Student: How does a binder grip a surface that mixes greasy side chains, which favor burial, with lysines and backbone groups, which need water or polar partners? That is the problem posed by this site on a DUF521 domain-containing protein.

The target sequence, possibly a single domain, is: MERLTFEGNFCDIAQCKEIPCPYNGECSQRKVWERLKAYEDTHMMPSDVTSMRMDMAIIAALFNGVDVDRMKELAEADKAGRLVVLPCNVGNVVYGFYGKKTILPMVAKWIETNTDGWCIAAQYTPMAPTFYRFSDFGKTVFLTHEEAEKALEAME

The starting minibinder is: SDPNGPPPLIVAGPKDENGNQTVFVLVDDEAFVFRDGKVEAIDPMDPALHQALLSLPSTGYEAASLEEAARILREELGLDPDELLRRLQ

Here is the predicted structure of the unmutated complex.
Amino acid sequence: MERLTFEGNFCDIAQCKEIPCPYNGECSQRKVWERLKAYEDTHMMPSDVTSMRMDMAIIAALFNGVDVDRMKELAEADKAGRLVVLPCNVGNVVYGFYGKKTILPMVAKWIETNTDGWCIAAQYTPMAPTFYRFSDFGKTVFLTHEEAEKALEAME
Amino acid sequence: SDPNGPPPLIVAGPKDENGNQTVFVLVDDEAFVFRDGKVEAIDPMDPALHQALLSLPSTGYEAASLEEAARILREELGLDPDELLRRLQ
């Protein structure tokens, strides 16, 4: 959408010949031009404004109950490499493969890290755990039975 | 059994008031239950097996081989593995 307004005095731009001005410089056409110019000077189209309002509503919904100080804290932690997003919570049921076609449930029992990275310890009750890297989620361990089924079918 | 397959798994539920317990065994995508002195094949997706894996006060074993699984069944759980071994041939 092309810009319609530009710099200059509206009366000159409109080539107005009414002298003296019957509206004392307050005519509605000048007011409309000046307001439109103010909108165009933001360099935003009406669709951009609508899009921004929708995006801000989505952000407000996502961060409901999280203030600006908390958001700064999270951003700073992420830049420093101290923020971790867990693939599941401790206590969640996760699904892994057994054999060629069997899917079994496990409980995510704890999270651990060392210099090699982060992992979830998942186990059947009460056996030695299997350790899954965060990157294993969606590949060899899944959050739902249906996801594990789809992955198994894709490998066949 | 497949020597490159996953280790056999044994899941033993708690003993009831008569000293009986339900024991599940998984080998090579096959599942079995020991109940009332009998062994029966079951679906590996059987809800009772999955519940035993997750929420019951169960005892679990991961055997290094089918032979070790048979030893666990006999020596730790007092079960006769012979019918299970015969079915796996």

Tutor: Every structure and outcome here is computed rather than measured, with each change's effect inferred from a predicted interface. At the start, binder Leu9, Leu26, Leu53 and Leu54 cover a patch that includes target Tyr98, Leu104, Pro105 and Tyr124. Binder Asp29 meets the target loop running from Gly99 to Lys101.

Student: Does p.Leu26Glu sacrifice binding strength?

Tutor: Yes, predicted strength falls sharply. Leu26, on the binder's second strand, rests against target Tyr98 and Leu104 and makes a backbone hydrogen bond to Tyr98. With glutamate, no reliable bound arrangement emerges. The likely cost is pulling a charge out of water and setting it against nonpolar neighbors.

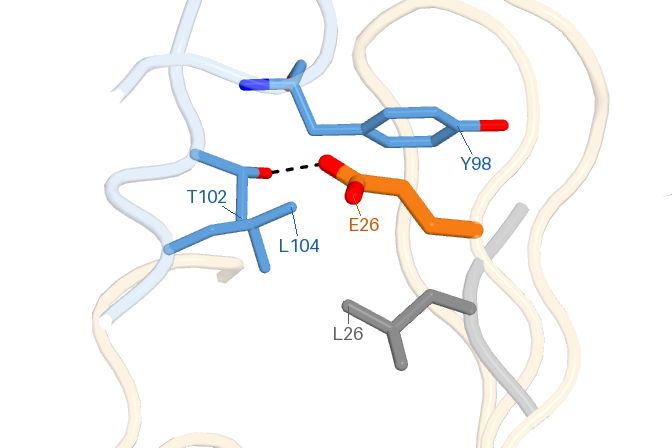
Binder change p.Leu26Glu, with the old side chain gray, the new one orange, and target Tyr98, Thr102 and Leu104 blue. These views use one predicted model apiece and draw its polar contacts as dashes; a bond that most other predictions lack is treated as absent in the text.

Student: Should the candidate with p.Leu26Met, p.Val27Leu and p.Pro44Phe be considered a gain-of-binding variant?

Tutor: No, it loses much of its predicted binding, and its placement becomes uncertain. In the starting binder, Val27 only grazes target Tyr98, while the loop residue Pro44 lies against target Thr102. Methionine is more flexible than leucine, and phenylalanine replaces proline's restraint with bulk, but these effects cannot be separated.

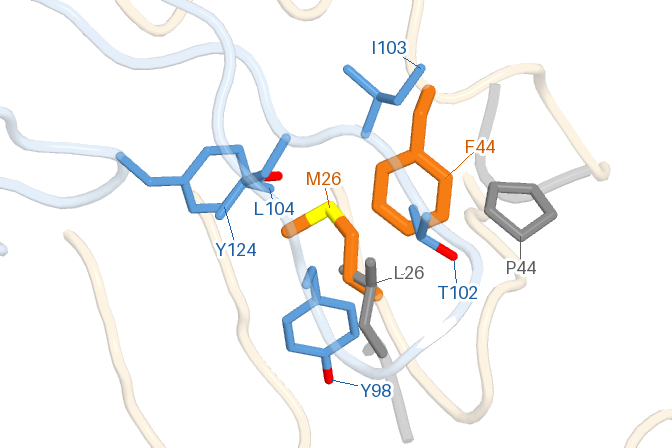
Binder changes p.Leu26Met and p.Pro44Phe, with target Tyr98, Thr102, Ile103, Leu104 and Tyr124.

Student: In short, what is the expected effect of p.Met45Tyr on binding?

Tutor: It is expected to diminish binding greatly. Met45, in a binder loop, only brushes target Ile103 and His145. Tyrosine settles against both and hydrogen-bonds to the backbone of target Lys101. Those added contacts look favorable and do not explain the loss.

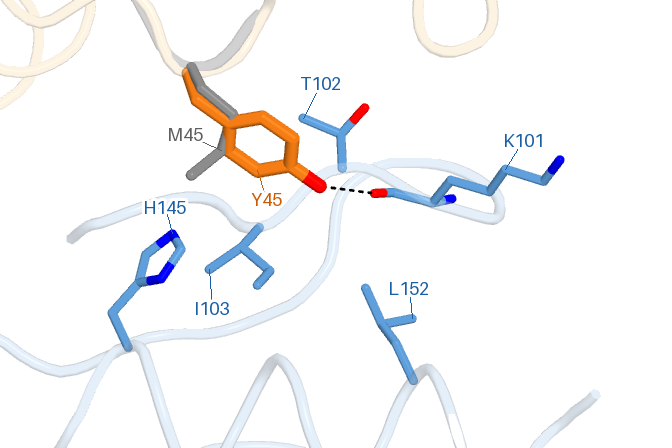
Binder change p.Met45Tyr, with target Lys101, Thr102, Ile103 and His145.

Student: How would p.Leu26Gly, p.Asp28His and p.Leu54Val together change engagement with the target?

Tutor: They weaken predicted engagement severely, leaving no dependable complex. Glycine removes the side chain that covers target Tyr98 and Leu104. Valine shortens binder Leu54, which reaches from the first helix to target Val93, Pro105 and Met106. Binder Asp28 has only marginal contact with Tyr98. Lost nonpolar packing is a plausible cause, though no single change can be blamed.

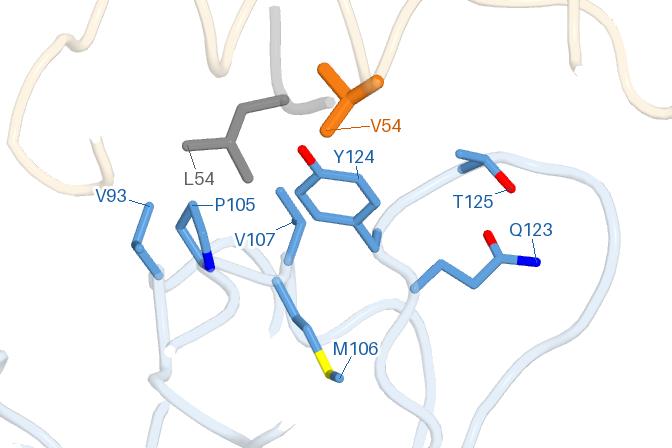
Binder change p.Leu54Val, with target Val93, Pro105, Met106 and Val107.

Student: In the model, do p.Leu26Met, p.Pro44Leu and p.Leu54Asn tighten or loosen the complex?

Tutor: They loosen the modelled complex greatly, and the new contacts cannot be trusted. Asparagine would put a polar amide where binder Leu54 meets nonpolar target side chains. The other changes could also disturb the fit around target Tyr98 and Thr102.

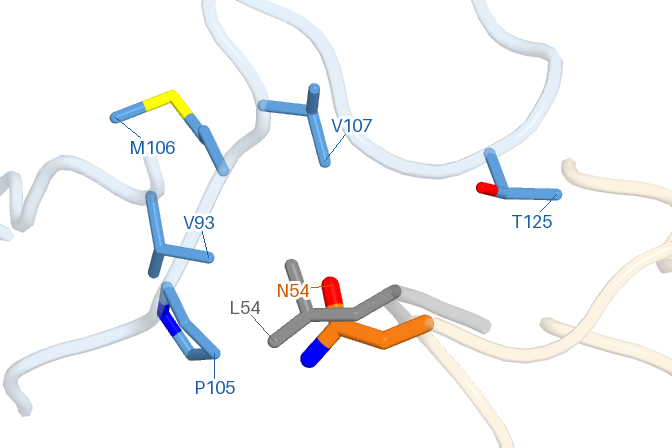
Binder change p.Leu54Asn in superimposed designs, with target Val93, Pro105 and Met106.

Student: Before I put p.Asp29Asn on the order sheet, does it hurt binding?

Tutor: Yes, predicted binding suffers badly. Binder Asp29 nestles against target Gly99, Lys100 and Lys101. It hydrogen-bonds to the backbones of Lys100, Lys101 and Thr102, and to the Thr102 side chain. Asparagine is nearly the same size, yet gives no convincing placement. It removes the charge and swaps an acceptor oxygen for a donor group, which probably suits this cluster of donors poorly.

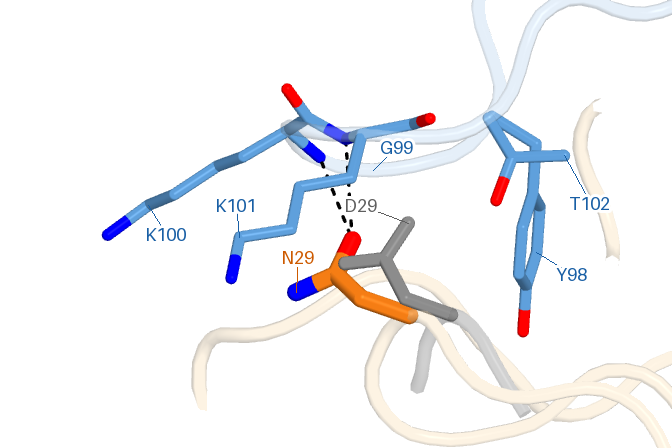
Binder change p.Asp29Asn, with target Gly99, Lys100, Lys101 and Thr102.

Student: Does p.Leu26Phe sacrifice binding strength?

Tutor: Yes, the predicted sacrifice is large. Leucine's fit against target Tyr98 and Leu104 gives way to an uncertain arrangement. Since phenylalanine is also hydrophobic, I infer that size and shape matter here as well.

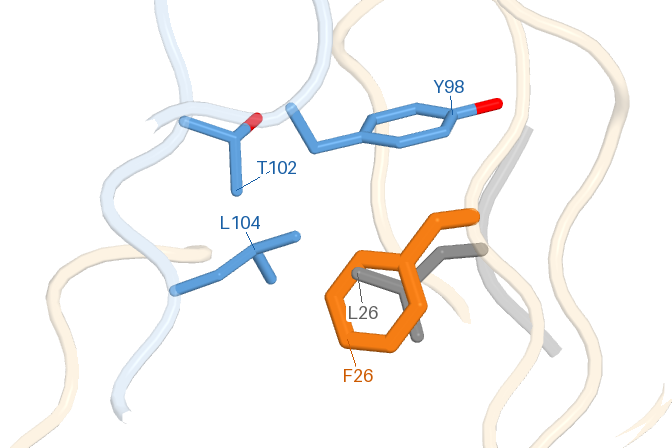
Binder change p.Leu26Phe, with target Tyr98, Thr102 and Leu104.

Student: Should p.Pro8Asp count as a gain-of-binding variant?

Tutor: No, it loses predicted binding. At this binder loop position, proline and aspartate both merely skim target Tyr98, so the contacts offer no explanation. Proline's rigidity may help position binder Pro7 and Leu9, which both engage that tyrosine.

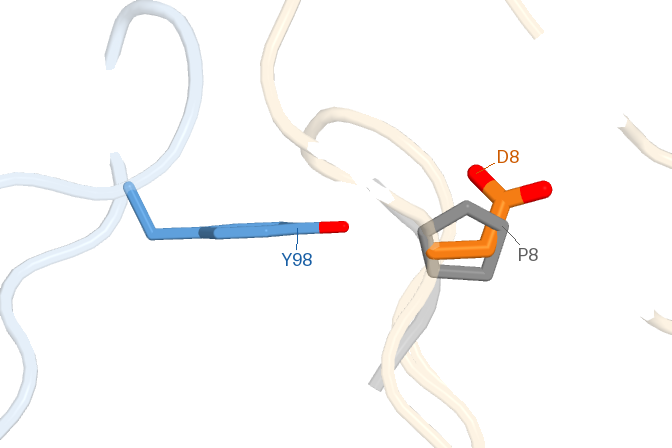
Binder change p.Pro8Asp, with target Tyr98.

Student: What effect on binding is expected from p.Pro8Gln, p.Leu26Phe and p.Leu53Tyr?

Tutor: They are expected to diminish it greatly, with no clear docking position. Leu53, in the binder's first helix, touches target Leu104, Pro105 and Tyr124, and its backbone hydrogen-bonds to that of target Thr125. Tyrosine might crowd that spot, but p.Leu26Phe is already very damaging alone.

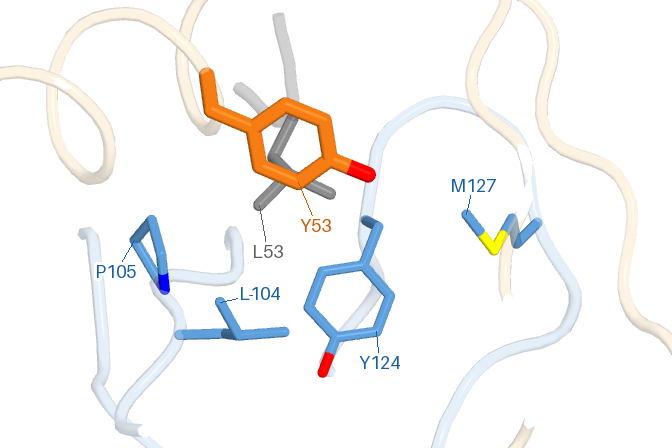
Binder change p.Leu53Tyr in superimposed designs, with target Leu104, Pro105, Tyr124 and Met127.

Student: How would p.Asp2Thr, p.Met45Phe and p.Gly60Lys alter engagement?

Tutor: They weaken modelled engagement sharply. The original binder residues make only glancing contacts: Asp2 with target Lys100, Met45 with Ile103 and His145, and the strand residue Gly60 with Thr125, Pro126 and Met127. The candidate cannot be placed reliably. Lysine might lack room where glycine sits, but the cause is unresolved.

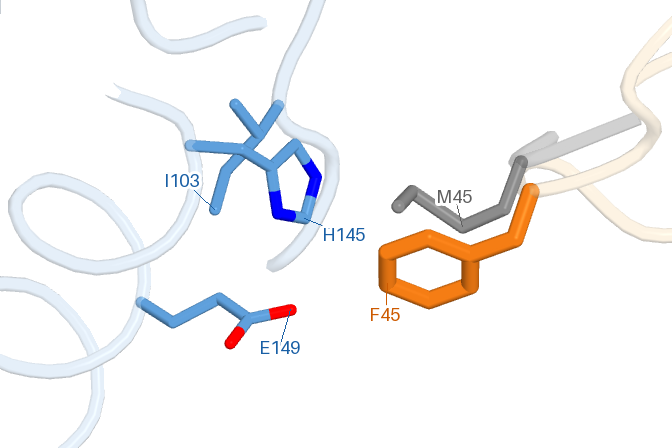
Binder change p.Met45Phe in superimposed designs, with target Ile103, His145 and Glu149.

Student: Does p.Leu56Glu tighten or loosen the modelled complex?

Tutor: It tightens the modelled complex. Leu56, in a binder loop, hardly reaches target Thr125, whereas glutamate forms a salt bridge with target Lys109. The gain plausibly comes from exchanging an underused greasy side chain for a charge with a partner nearby. This candidate replaces the starting design as the current lead.

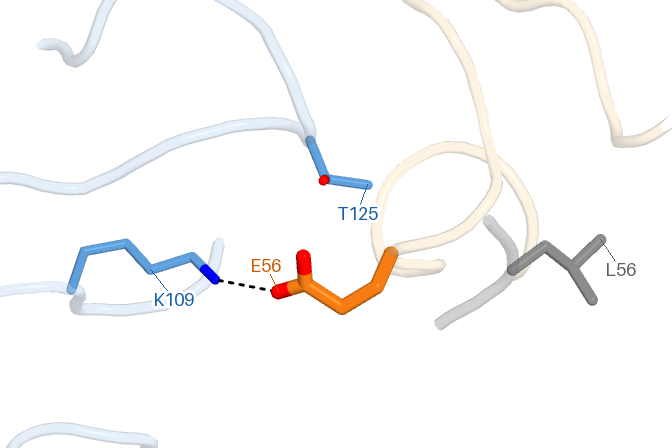
Binder change p.Leu56Glu in superimposed designs, with target Lys109 and Thr125.

Student: Before I order p.Asp29Phe, p.Leu53Asp and p.Leu54Ala on that lead, do they hurt binding?

Tutor: Yes, predicted binding suffers heavily, and no trustworthy complex remains. Phenylalanine cannot reproduce the side-chain hydrogen bonds of binder Asp29. Aspartate would bring charge against target Leu104 and Tyr124, and alanine offers less surface to target Val93, Pro105 and Met106. Any of these could contribute.

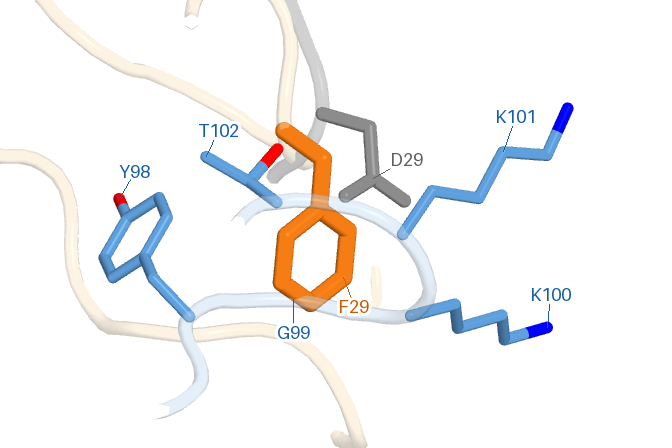
Binder change p.Asp29Phe in superimposed designs, with target Gly99, Lys100, Lys101 and Thr102.

Student: Does p.Leu26Gln sacrifice binding strength?

Tutor: Yes, computed strength drops far below that of the current lead. Glutamine keeps the backbone hydrogen bond and packing with target Tyr98 but loses target Leu104. Binder Pro44 also leaves target Thr102, and binder Glu56 loses its salt bridge. This suggests that leucine's nonpolar branch helps seat the wider interface.

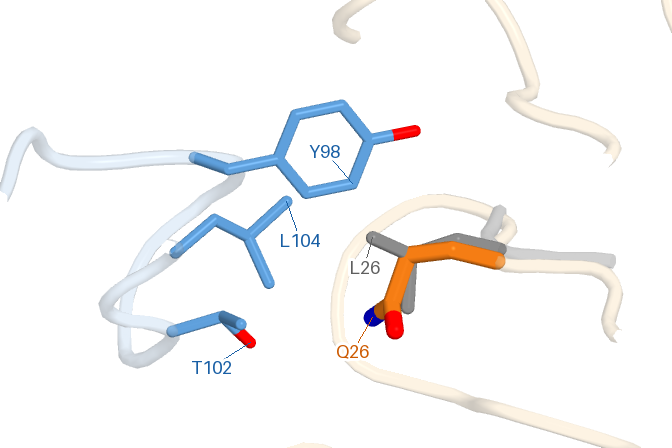
Binder change p.Leu26Gln, with target Tyr98, Thr102 and Leu104.

Student: Should the candidate with p.Ser1Gly, p.Gly13Pro and p.Met45Glu be considered a gain-of-binding variant?

Tutor: Yes, it gains predicted binding. In the current lead, binder Met45 lies against target Thr102 and Ile103, and glutamate trades that packing for a hydrogen bond to His145 on a target helix. Binder positions 1 and 13 have no persistent target contact before or after. The new bond is an appealing explanation, but proline could also stiffen the binder, so the credit belongs to the set. All three changes join Glu56 in the current lead.

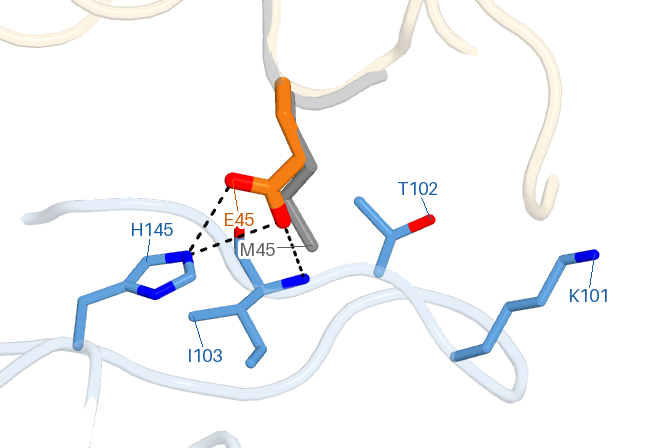
Binder change p.Met45Glu, with target Lys101, Thr102, Ile103 and His145.

Student: Briefly, what is the expected effect of p.Ile10Tyr?

Tutor: It is expected to diminish binding. On the binder's first strand, either residue makes only faint contact with target Met127. However, neighboring binder Leu9 loses its packing against that methionine, so the larger ring may act indirectly by shifting the strand.

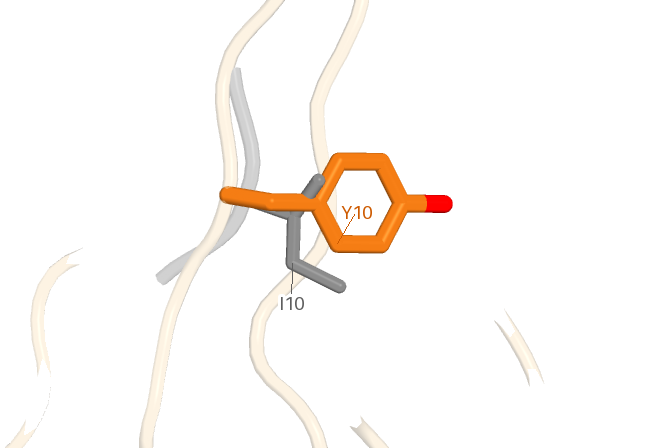
Binder change p.Ile10Tyr, with no target residue near enough to be drawn.

Student: How would p.Leu26Lys change engagement?

Tutor: It weakens predicted engagement drastically, leaving the binder without a settled position. Lysine would bring a charged tip to where leucine covers target Tyr98 and Leu104. Taken with glutamate, this suggests that neither charge suits the patch.

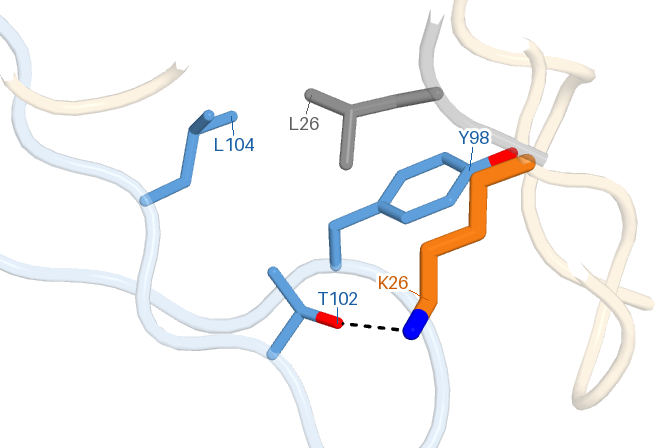
Binder change p.Leu26Lys, with target Tyr98, Thr102 and Leu104.

Student: On the current lead, does p.Leu26Phe tighten or loosen the complex?

Tutor: It loosens the modelled complex greatly. This time phenylalanine retains the backbone hydrogen bond to target Tyr98 and the packing with Tyr98 and Leu104, while binder Leu53 gains contact with target Pro105. The contacts do not account for the loss, though a flat ring may fit the same neighbors less comfortably.

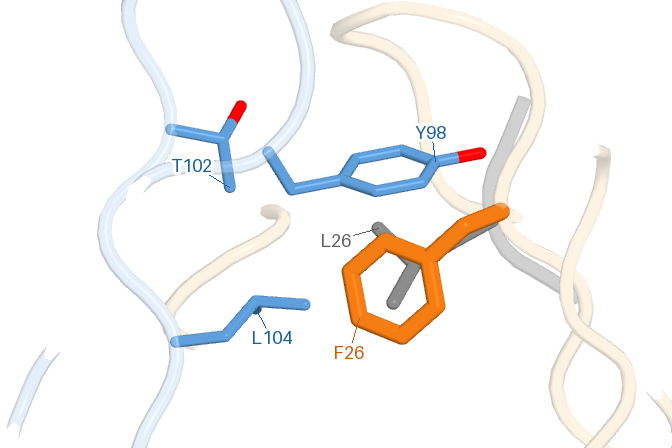
Binder change p.Leu26Phe, with target Tyr98, Thr102 and Leu104.

Student: Before p.Asp29Pro, p.Glu45Tyr and p.Leu54Phe go on the order sheet, do they hurt binding?

Tutor: Yes, predicted binding suffers severely, and the bound arrangement is unclear. Proline removes the carboxylate that holds the target's lysine-bearing loop, and tyrosine replaces the partner of target His145. Phenylalanine may crowd target Val93, Pro105 and Met106. Their individual shares are unknown.

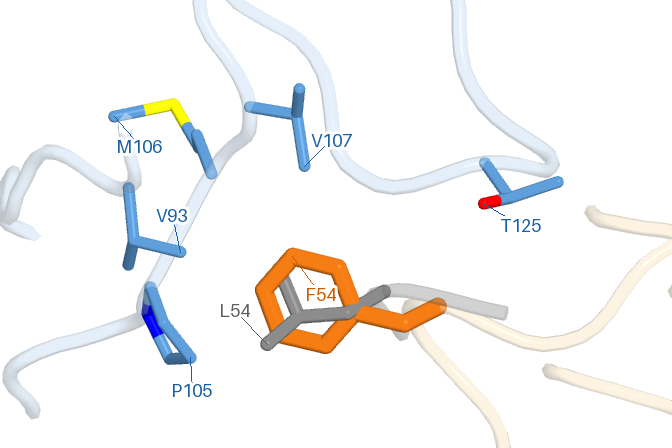
Binder change p.Leu54Phe, with target Val93, Pro105, Met106 and Val107.

Student: Which design comes out best overall?

Tutor: It is the one carrying p.Ser1Gly, p.Gly13Pro, p.Met45Glu and p.Leu56Glu. Its predicted binding is far better than the starting design's, and its interface is modelled with confidence.

Its sequence is: GDPNGPPPLIVAPPKDENGNQTVFVLVDDEAFVFRDGKVEAIDPEDPALHQALLSEPSTGYEAASLEEAARILREELGLDPDELLRRLQ

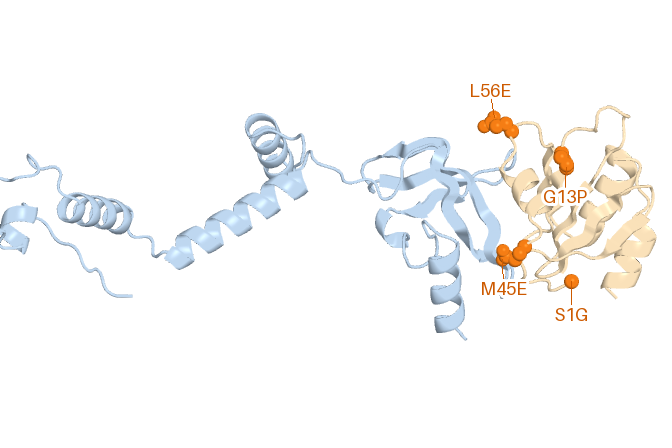
The whole final complex, with the target pale blue, the binder pale orange, and side chains that differ from the start as orange spheres.

Student: So what does this target want from a binder?

Tutor: The predictions favor a closely fitted nonpolar center. Binder Leu26 covers target Tyr98 and Leu104, and every replacement tried alone, whether charged, polar or aromatic, fares much worse. Binder Leu9, Leu53 and Leu54 extend the cover to target Met127, Tyr124, Val93, Pro105 and Met106, helped by binder Pro6 and His50, although none of these is tested alone. Backbone hydrogen bonds link binder Pro7 and Leu26 with target Tyr98, and binder Leu53 with target Thr125.

Around that center, the predictions favor carboxylates with specific partners: binder Asp29 for target Lys100 through Thr102, Glu56 for target Lys109 and, less certainly, Glu45 for target His145. They argue against neutralizing Asp29, putting tyrosine at binder positions 10 or 45, or exchanging Pro8 for aspartate, and against assuming that a larger side chain with more contacts is a better fit.